User: Here is the target, a DUF6894 family protein from an unclassified Methylobacterium: MPLYFFDVYDGIMQLDEEGTECADLQAARLVAKQLLPNIARDELSQSADSHIYAVVVSDADHCPVYTVSLTVIGLWIIR

Here is the starting binder, an antibody Fv: VH: EVQLVESGGGLVQPGGSLRLSCAASGFSLIVYYIHWVRQSPGKGLEWVARINYILGRIRYADSVKGRFTISADTSKNTAYLQMNSLRAEDTAIYYCSRSWLKDRSPLDYWGQGTLVTVSS VL: DIQMTQSPILLSASVGDRVTITCRASQDISSDLAWYQQRTNGSPRLLIYSASTLQSGVPSRFSGSRSGTDFTLTISSLQPEDEADYYCQQNYSTYLTFGAGTKVEIK

Structure prediction before any mutation:
């Protein structure tokens, strides 16, 4: 099975050095989409009102092939 | 509110089997490794195994390879350690702990431990 | 295997004393070292990670440092609740290893 790398951004880019075998890119895409909300879940209440979380999927040659992100924008609504 | 609760310890004969559970709450297993670490008077703290289910990443200490199997059920937010062919030297308190998805992260939360005694 | 050699094995000190525990790695592990506290009948508790970073909720009297493959945990002013066993642990390798531990006793 092809090897994919899942880099995580939560204010700092954290490179995936180990990699994970996935059946294909669609399988790797689903993994990235499962990771992303769980990264945000743990940190959202303590993060800034403007923050971005992302997962970047790279293939075996370390070429990026997919990314998914969440952007948080919190605004005070005052009269 | 992060908690890890081990269960399944007990007394077992040499050559026997036990299955330990690590029920996690307050966080999702998806972005963590779950580790088993054991502690005995003779050997102190000894790392046993780790798993991240979604990434399919499993590692075993050489002392347990082939005898122990780590697994996880993300729908129950629970990890397991199946221990087969138990030996007296496997007698220990077994802790589960977690580390962030990156391999070089510390074990930031630990359970209370469960005692496994392997004796005739 | 990466061996972690911890010293001293036993340390007896008075409240208010500065206490130092050392841990030596058998090879370069960068700063990938953590310190844990374990009180009697308790579970290990993370104190320091990445050699010198204080875990949230840990008193500021605890600090860690690195010089090459030598790592130091320091308690600047020993308190009665600091009576415990202390362990270093490397996480440079995916095969984690711990030091043998240091028992800190209050005189």
């Amino acid at each position: 099975m092809p090897l994919y790398f899942f880099d995580v951004y939560d204010g700092i880019m954290q490179l995936d050095e180990e990699g994970t075998e996935c059946a294909d890119l669609q399988a790797a895409r689903l993994v990235a989409k499962q990771l992303l909300p769980n990264i945000a879940r743990d940190e959202l209440s303590q993060s800034a009102d403007s923050h971005i979380y992302a997962v970047v999927v790279s293939d075996a040659d370390h070429c990026p092939v997919y990314t998914v992100s969440l952007t948080v924008i919190g605004l005070w609504i005052i009269r | 509110e992060v908690q890890l609760v081990e269960s399944g310890g007990g007394l077992v004969q040499p050559g026997g089997s036990l299955r330990l559970s690590c029920a996690a709450s307050g966080f999702s297993l998806i972005v963590y490794y779950i580790h088993w670490v054991r502690q005995s008077p003779g050997k102190g703290l000894e790392w046993v195994a780790r798993i991240n289910y979604i990434l399919g990443r499993i590692r075993y200490a050489d002392s347990v390879k082939g005898r122990f199997t780590i697994s996880a059920d993300t729908s129950k937010n629970t990890a397991y350690l199946q221990m087969n062919s138990l030996r007296a030297e496997d007698t220990a308190i077994y802790y589960c702990s977690r580390s962030w998805l990156k391999d070089r992260s510390p074990l930031d939360y630990w359970g209370q431990g469960t005692l496994v005694t392997v004796s005739s | 295997d990466i061996q972690m050699t911890q010293s001293p094995i036993l340390l007896s000190a008075s409240v208010g004393d500065r206490v130092t525990i050392t841990c030596r790695a058998s090879q370069d592990i960068s700063s990938d070292l953590a310190w844990y506290q374990q009180r009697t009948n308790g579970s290990p508790r993370l104190l320091i990670y990445s050699a010198s970073t204080l875990q949230s909720g840990v008193p500021s009297r605890f600090s860690g440092s690195r010089s090459g493959t030598d790592f130091t945990l320091t308690i600047s002013s020993l308190q009665p609740e600091d009576e415990a066993d202390y362990y270093c642990q490397q996480n440079y390798s995916t095969y984690l290893t711990f030091g043998a531990g240091t028992k800190v006793e209050i005189k």

Where do they meet?

Reply: The site combines a helical face (Val31, Gln34, Leu35, Asn38, Ile39, Arg41, Asp42), the strand residues Phe6 and Val8, and a loop from Gln14 to Thr20 containing the acidic Asp16, Glu17 and Glu18. Unprefixed residues are the target's, while H: and L: mark the antibody's heavy and light chains, each numbered sequentially. All structures and changes in binding here are predictions, not measurements.

User: What do H:p.Arg57Lys in CDR-H2 and H:p.Trp100Phe in CDR-H3 do?

Reply: They are predicted to be very harmful relative to the parent sequence, meaning the best design so far, so the start keeps that role. There, H:Arg57 forms a salt bridge with Asp16 and hydrogen bonds to Thr20 and the Gly19 backbone, while H:Trp100 bonds to Gln14 and rests on Ile39. The variant cannot be placed reliably. Lysine lacks arginine's branched hydrogen-bonding group and phenylalanine lacks tryptophan's ring NH, so either could be responsible.

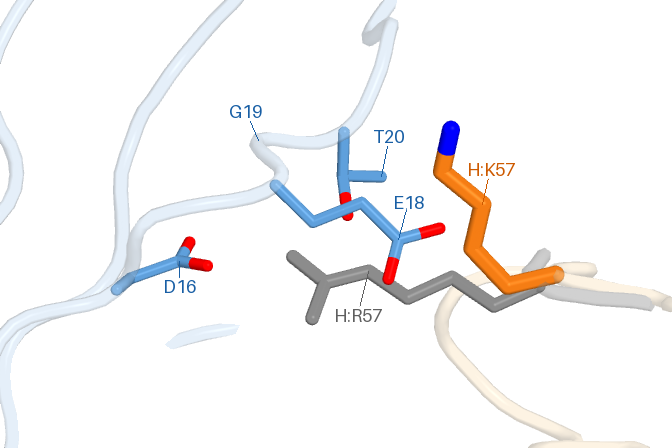
H:p.Arg57Lys is overlaid on the parent pose near Asp16, Glu18, Gly19 and Thr20, with the old side chain gray, the new one orange and target residues blue. The close-ups each come from a single predicted structure, whose polar contacts are dashed; the text follows the consensus of the predictions, so the two can differ.

User: How about H:p.Ile30Gly in CDR-H1 with H:p.Arg104Pro in CDR-H3?

Reply: This pair is predicted to be harmless but no improvement, and is not kept. Glycine only grazes Leu35 and Asn38, where H:Ile30 packs, and proline gives up a salt bridge to Glu17. H:Trp100 also leaves Ile39. However, H:Val31 picks up Ile39 and H:Ile54 reaches Leu35 and Asn38, so neighbors may compensate.

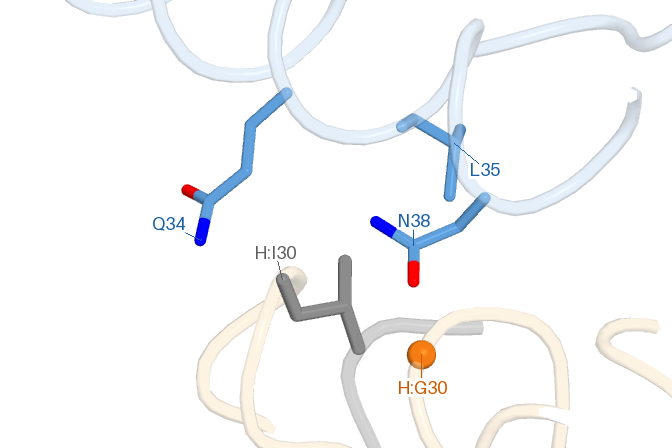
H:p.Ile30Gly is shown beside Gln34, Leu35 and Asn38.

User: And H:p.Leu55Ile alone, in CDR-H2?

Reply: That replacement is predicted to be severely harmful, so leucine stays. H:Leu55 lies against Phe6, and its backbone hydrogen bonds to Thr20. With isoleucine, no dependable binding arrangement emerges. The side chains are equal in size, which suggests that shape matters: branching next to the backbone may disturb the packing or the hydrogen bond.

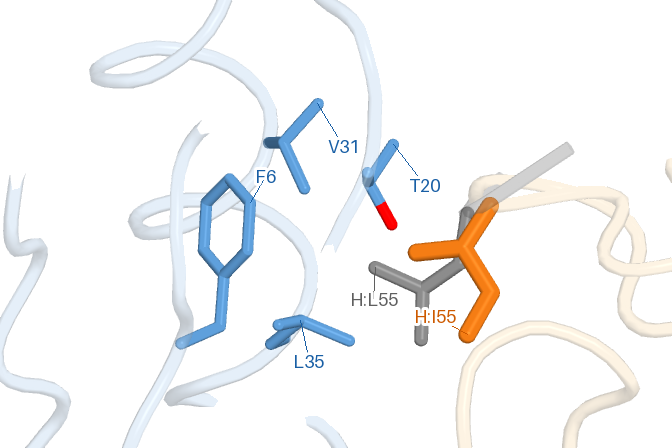
H:p.Leu55Ile is overlaid on the parent pose among Phe6, Thr20, Val31 and Leu35.

User: What comes of combining H:p.Ile30Val, H:p.Tyr33Arg and H:p.Leu101Ile?

Reply: The combination is predicted to be very harmful and is dropped. In the parent sequence, H:Ile30 sits against Leu35 and Asn38, H:Tyr33 in CDR-H1 brushes Glu18, and H:Leu101 in CDR-H3 skims Val8 and Leu35. Arginine might seem a natural partner for Glu18, but H:Arg50 and H:Arg59 already pair with it, so more positive charge could crowd the area. The variant's position is too uncertain to confirm this.

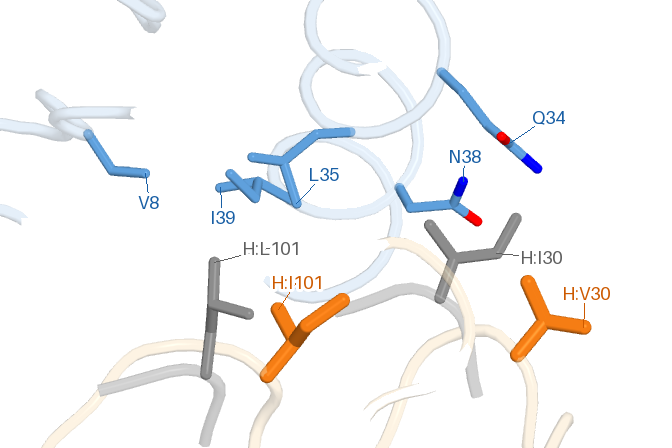
H:p.Ile30Val and H:p.Leu101Ile appear with Val8, Gln34, Leu35, Asn38 and Ile39.

User: What about H:p.Tyr32Lys, H:p.Leu55Lys and H:p.Asp103Ser?

Reply: These are predicted to be strongly harmful too, and the parent sequence stands. Beforehand, H:Tyr32 in CDR-H1 just reaches Asp42, and H:Asp103 in CDR-H3 lies near the similarly charged Glu18. Serine should ease that repulsion, yet no credible complex results. A charged lysine in place of the leucine against Phe6 is a plausible cause, though this trial does not isolate it.

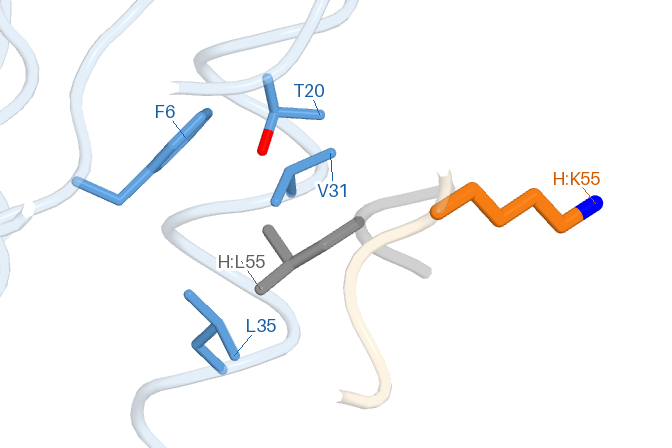
H:p.Leu55Lys is shown with Phe6, Thr20, Val31 and Leu35.

User: How do H:p.Ser28Tyr, H:p.Arg50Asn and H:p.Trp100Leu fare?

Reply: Together they are predicted to be very harmful, and none is retained. They replace a small CDR-H1 hydrogen-bond partner of Asn38 with a bulky ring, remove a CDR-H2 charge paired with Glu18, and take away the indole that meets Gln14 and Ile39. The variant has no trustworthy placement, and the effects cannot be separated.

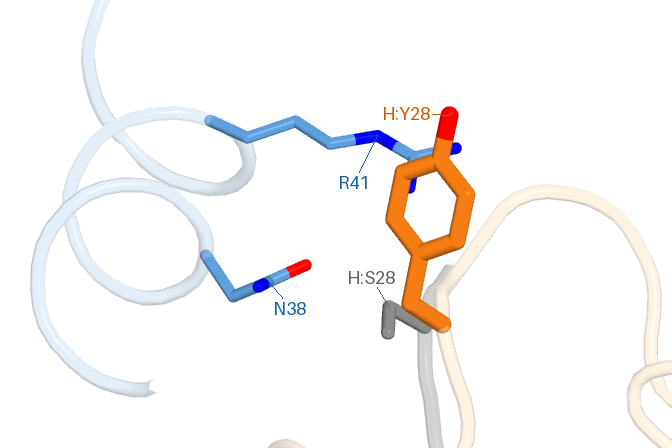
H:p.Ser28Tyr is overlaid on the parent pose beside Asn38 and Arg41.

User: What happens with H:p.Ile54Val and H:p.Asp103Pro?

Reply: The pair is predicted to be helpful, and this variant becomes the parent sequence. In CDR-H2, valine keeps isoleucine's contact with Gln34. Proline removes the negative charge near Glu18 and lightly touches the loop from Gln14 to Glu17. Elsewhere, H:Leu101 settles against Leu35, while H:Trp100 loses its bond to Gln14. Relief of repulsion is a reasonable explanation, but valine may also contribute.

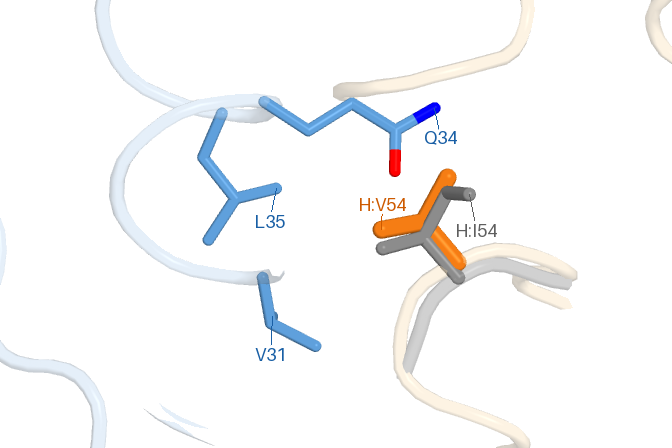
H:p.Ile54Val appears beside Val31, Gln34 and Leu35.

User: On that background, what do H:p.Leu101Ile, H:p.Lys102Thr and H:p.Arg104His do in CDR-H3?

Reply: They are predicted to be helpful, and all three carry forward. H:Ile101 touches Leu35 more lightly than leucine does. H:Thr102 gives up lysine's salt bridges to Asp10 and Glu43, but keeps Gln14 and adds packing with Val8. H:His104 trades the salt bridge to Glu17 for a hydrogen bond and packing there, and L:Thr94 in CDR-L3 now meets Glu18. Exposed salt bridges compete with water, so a closer fit may outweigh their loss.

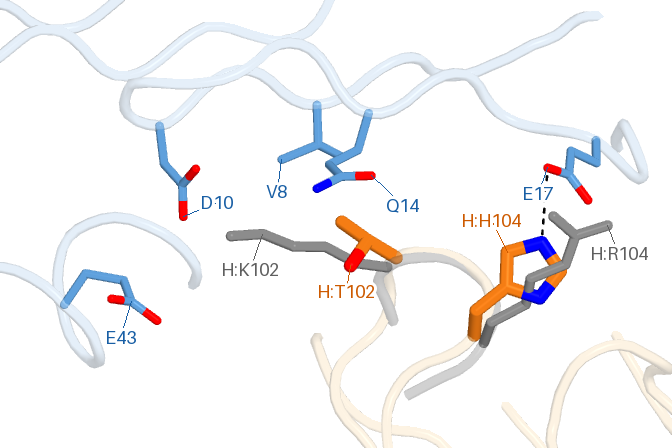
H:p.Lys102Thr and H:p.Arg104His are shown with Val8, Asp10, Gln14, Glu17 and Glu43.

User: What is the effect of H:p.Ile30Leu, H:p.Tyr33Lys and L:p.Thr94Arg?

Reply: This set is predicted to be highly harmful and is discarded. It reshapes the side chain lying on Gln34, Leu35 and Asn38, and adds positive charges where H:Tyr33 and L:Thr94 approach Glu18. Crowding beside the existing arginines is again possible, but the variant cannot be positioned well enough to tell.

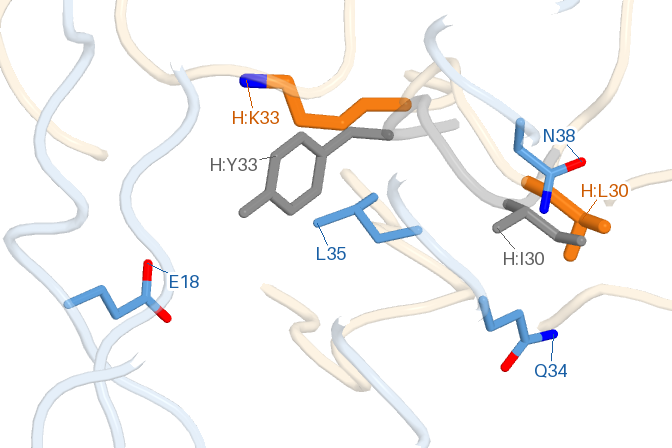
H:p.Ile30Leu and H:p.Tyr33Lys appear with Glu18, Gln34, Leu35 and Asn38.

User: And H:p.Phe27Gln, H:p.Arg57Lys and H:p.Arg59Asn?

Reply: They are likewise predicted to be very harmful, leaving the parent sequence unchanged. H:Phe27 in CDR-H1 only skirts Arg41 and Asp42, whereas H:Arg57 and H:Arg59 in CDR-H2 pair with Asp16 and Glu18, respectively. No convincing complex remains. Both variants with H:Lys57 fare badly, hinting that positive charge alone is insufficient there, although each carries other replacements.

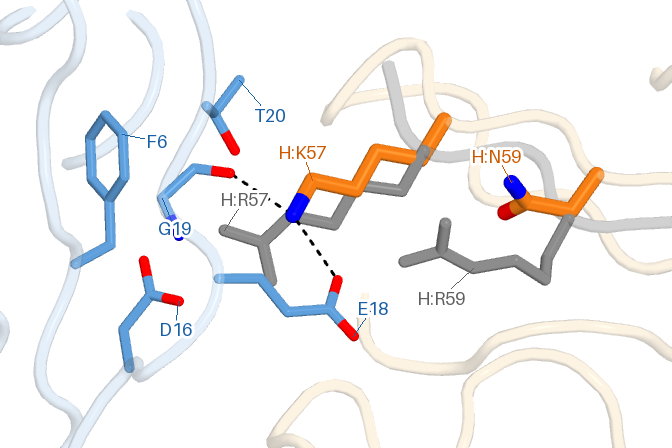
H:p.Arg57Lys and H:p.Arg59Asn are shown near Phe6, Asp16, Glu18, Gly19 and Thr20.

User: What does H:p.Trp100Tyr do by itself?

Reply: It is predicted to be helpful and joins the parent sequence. Tryptophan at this stage presses against Ile39 and Asp42, whereas tyrosine scarcely reaches Ile39. The gain belongs to this replacement alone, but the contacts do not explain it.

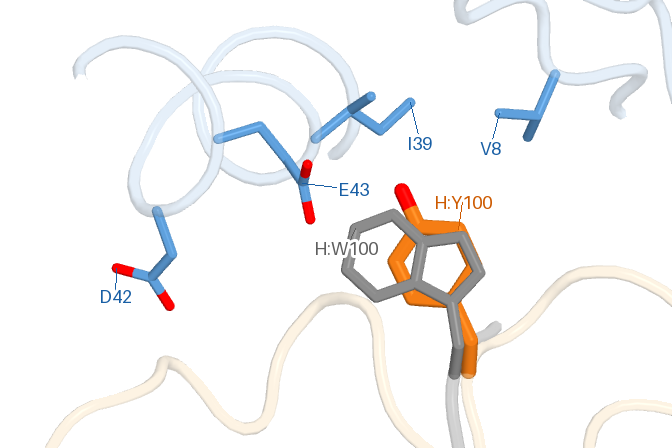
H:p.Trp100Tyr appears with Val8, Ile39, Asp42 and Glu43.

User: How does H:p.Ile30Gly do alongside H:p.His104Arg?

Reply: That pairing is predicted to be harmful and is not adopted. Glycine loses most contact with Leu35 and Asn38, while arginine restores the Glu17 salt bridge in place of histidine's hydrogen bond and packing. H:Val54 gains Leu35, but H:Val31 loses it, and Glu18 loses both its packing with L:Thr94 and the hydrogen bond that H:Tyr33 makes in the parent sequence. Since H:Gly30 is tolerated in the earlier pairing, the cost may come from losing histidine or from the changed background.

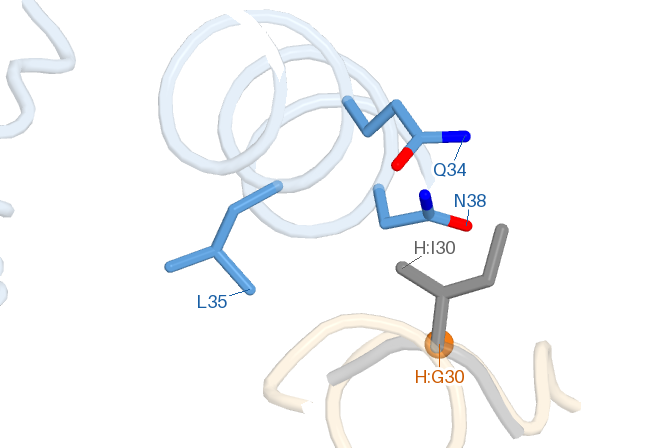
H:p.Ile30Gly is drawn next to Gln34, Leu35 and Asn38.

User: What about H:p.Phe27Met?

Reply: Methionine is predicted to be harmless, with essentially no change, so phenylalanine stays. The ring grazes Arg41 and Asp42, and methionine grazes only Arg41. This position seems peripheral enough to accept either hydrophobic side chain.

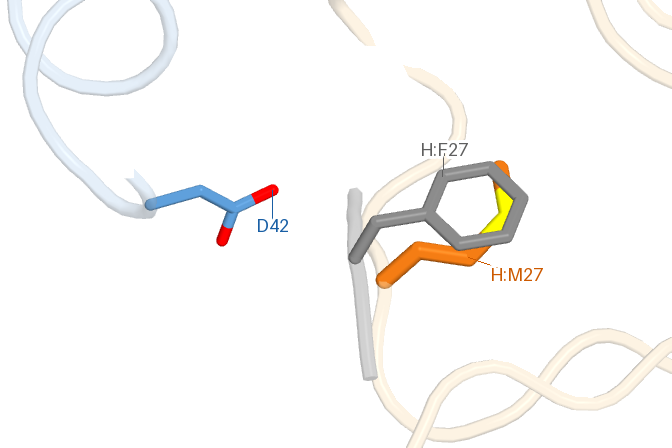
H:p.Phe27Met is shown beside Asp42.

User: What follows from H:p.Tyr100Trp with L:p.Leu96Gly in CDR-L3?

Reply: These replacements are predicted to be harmful, and neither is kept. Tryptophan regains packing with Ile39, but H:Tyr33 and L:Thr94 lose their hold on Glu18. Neither L:Leu96 nor L:Gly96 consistently touches the target. The result agrees with the earlier preference for tyrosine, though glycine might also loosen its own loop.

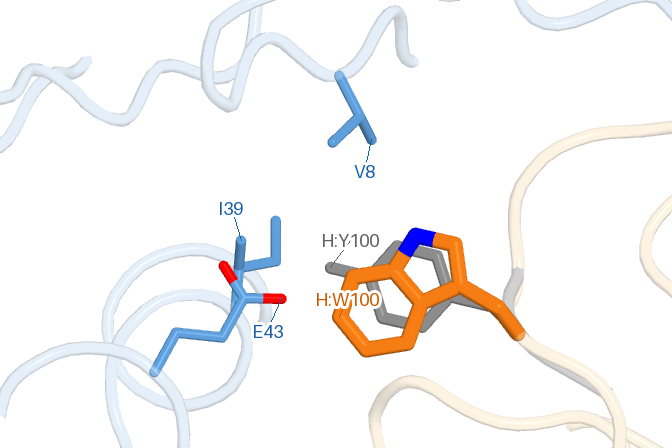
H:p.Tyr100Trp appears with Val8, Ile39 and Glu43.

User: How about H:p.Ile30Asn, H:p.Arg50Asn and H:p.Thr102Tyr?

Reply: The trio is predicted to be very harmful, so the parent sequence holds. H:Tyr102 keeps Val8 and Gln14 and adds packing and a hydrogen bond with Asp10, while H:Val54 gains Leu35. However, H:Asn30 only brushes the helix, and H:Asn50 loses the Glu18 salt bridge. H:Tyr33 and L:Thr94 also release Glu18, and H:Arg57 no longer packs against Gly19. The new contacts apparently cannot offset the losses at the helix and acidic loop.

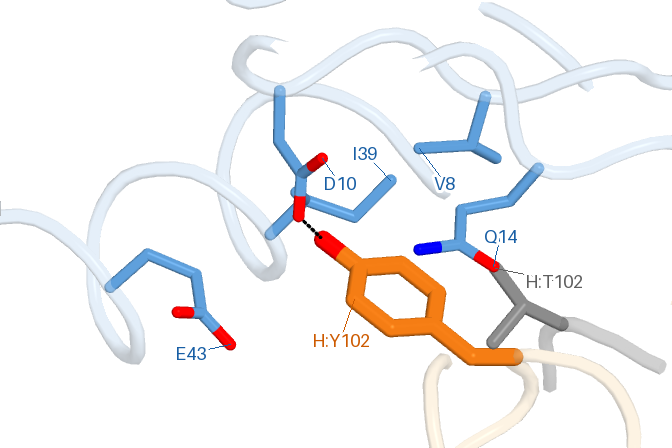
H:p.Thr102Tyr is shown with Val8, Asp10, Gln14, Ile39 and Glu43.

User: What do H:p.Leu55His, H:p.Arg57Tyr and H:p.Ile101Val give?

Reply: They are predicted to be severely harmful and are set aside. In the parent sequence, H:Leu55 covers Phe6, H:Arg57 engages Asp16 and Glu18 through Thr20, and H:Ile101 now rests on Leu35. The variant finds no reliable fit. Histidine is more polar than leucine, tyrosine cannot form a salt bridge, and valine has less reach, so each could contribute.

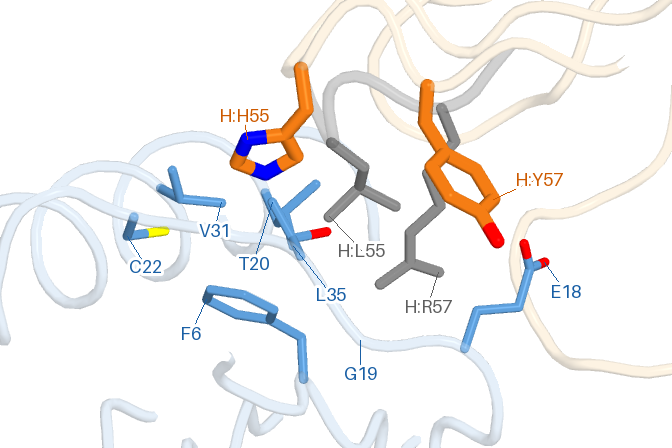
H:p.Arg57Tyr and H:p.Leu55His are overlaid on the parent pose near Phe6, Glu18, Gly19, Thr20 and Leu35.

User: And H:p.Ser28Tyr, H:p.Tyr33Asn and H:p.Arg57His?

Reply: This combination is predicted to be very harmful and is not carried forward. It alters the hydrogen-bond partners of Asn38 and Glu18, and puts a shorter, mostly neutral histidine where arginine reaches Asp16, Gly19 and Thr20. The resulting complex is too uncertain to read. Every variant lacking H:Arg57 fares badly, which suggests it matters, though it is never replaced alone.

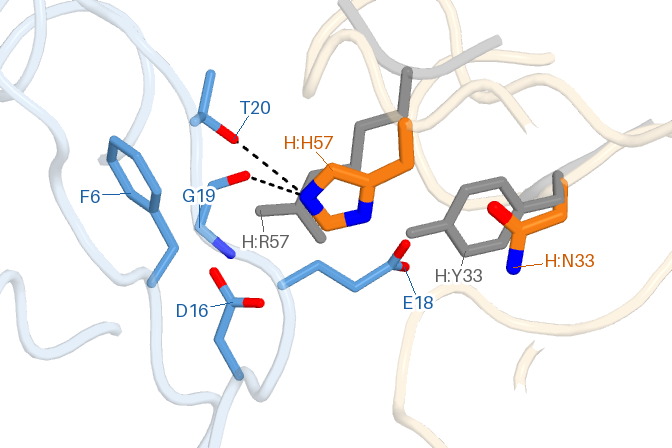
H:p.Arg57His and H:p.Tyr33Asn appear with Phe6, Asp16, Glu18, Gly19 and Thr20.

User: Which design ranks highest overall?

Reply: The one carrying H:p.Ile54Val, H:p.Trp100Tyr, H:p.Leu101Ile, H:p.Lys102Thr, H:p.Asp103Pro and H:p.Arg104His. It is predicted to bind far better than the start, with a confidently modelled interface. Its sequence is: VH: EVQLVESGGGLVQPGGSLRLSCAASGFSLIVYYIHWVRQSPGKGLEWVARINYVLGRIRYADSVKGRFTISADTSKNTAYLQMNSLRAEDTAIYYCSRSYITPHSPLDYWGQGTLVTVSS VL: DIQMTQSPILLSASVGDRVTITCRASQDISSDLAWYQQRTNGSPRLLIYSASTLQSGVPSRFSGSRSGTDFTLTISSLQPEDEADYYCQQNYSTYLTFGAGTKVEIK

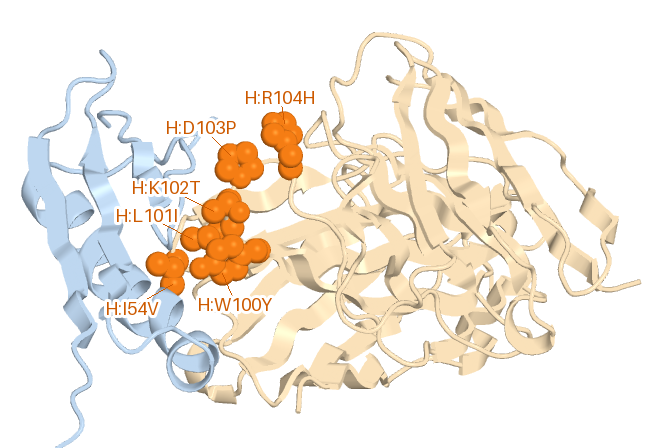
The whole final complex shows the target in pale blue and the binder in pale orange, with side chains that differ from the start as orange spheres.

User: So what does this target want from a binder?

Reply: The predictions favor arginines facing the acidic loop: H:Arg57 at Asp16, Gly19 and Thr20, and H:Arg50 and H:Arg59 at Glu18, supported by the neutral H:Tyr33 and L:Thr94. They favor H:Leu55 against Phe6, and aliphatic side chains along the helix at H:Ile30, H:Val31, H:Val54 and H:Ile101, with the small H:Ser28 bonding to Asn38. In CDR-H3, they prefer H:Tyr100 to tryptophan, and the largely uncharged H:Thr102, H:Pro103 and H:His104 against Val8, Gln14 and Glu17.

They argue against even a close substitute such as isoleucine for H:Leu55. Less certainly, because these replacements come in groups, they discourage removing the CDR-H2 arginines, adding more positive charge around Glu18, or leaving an acidic side chain beside it.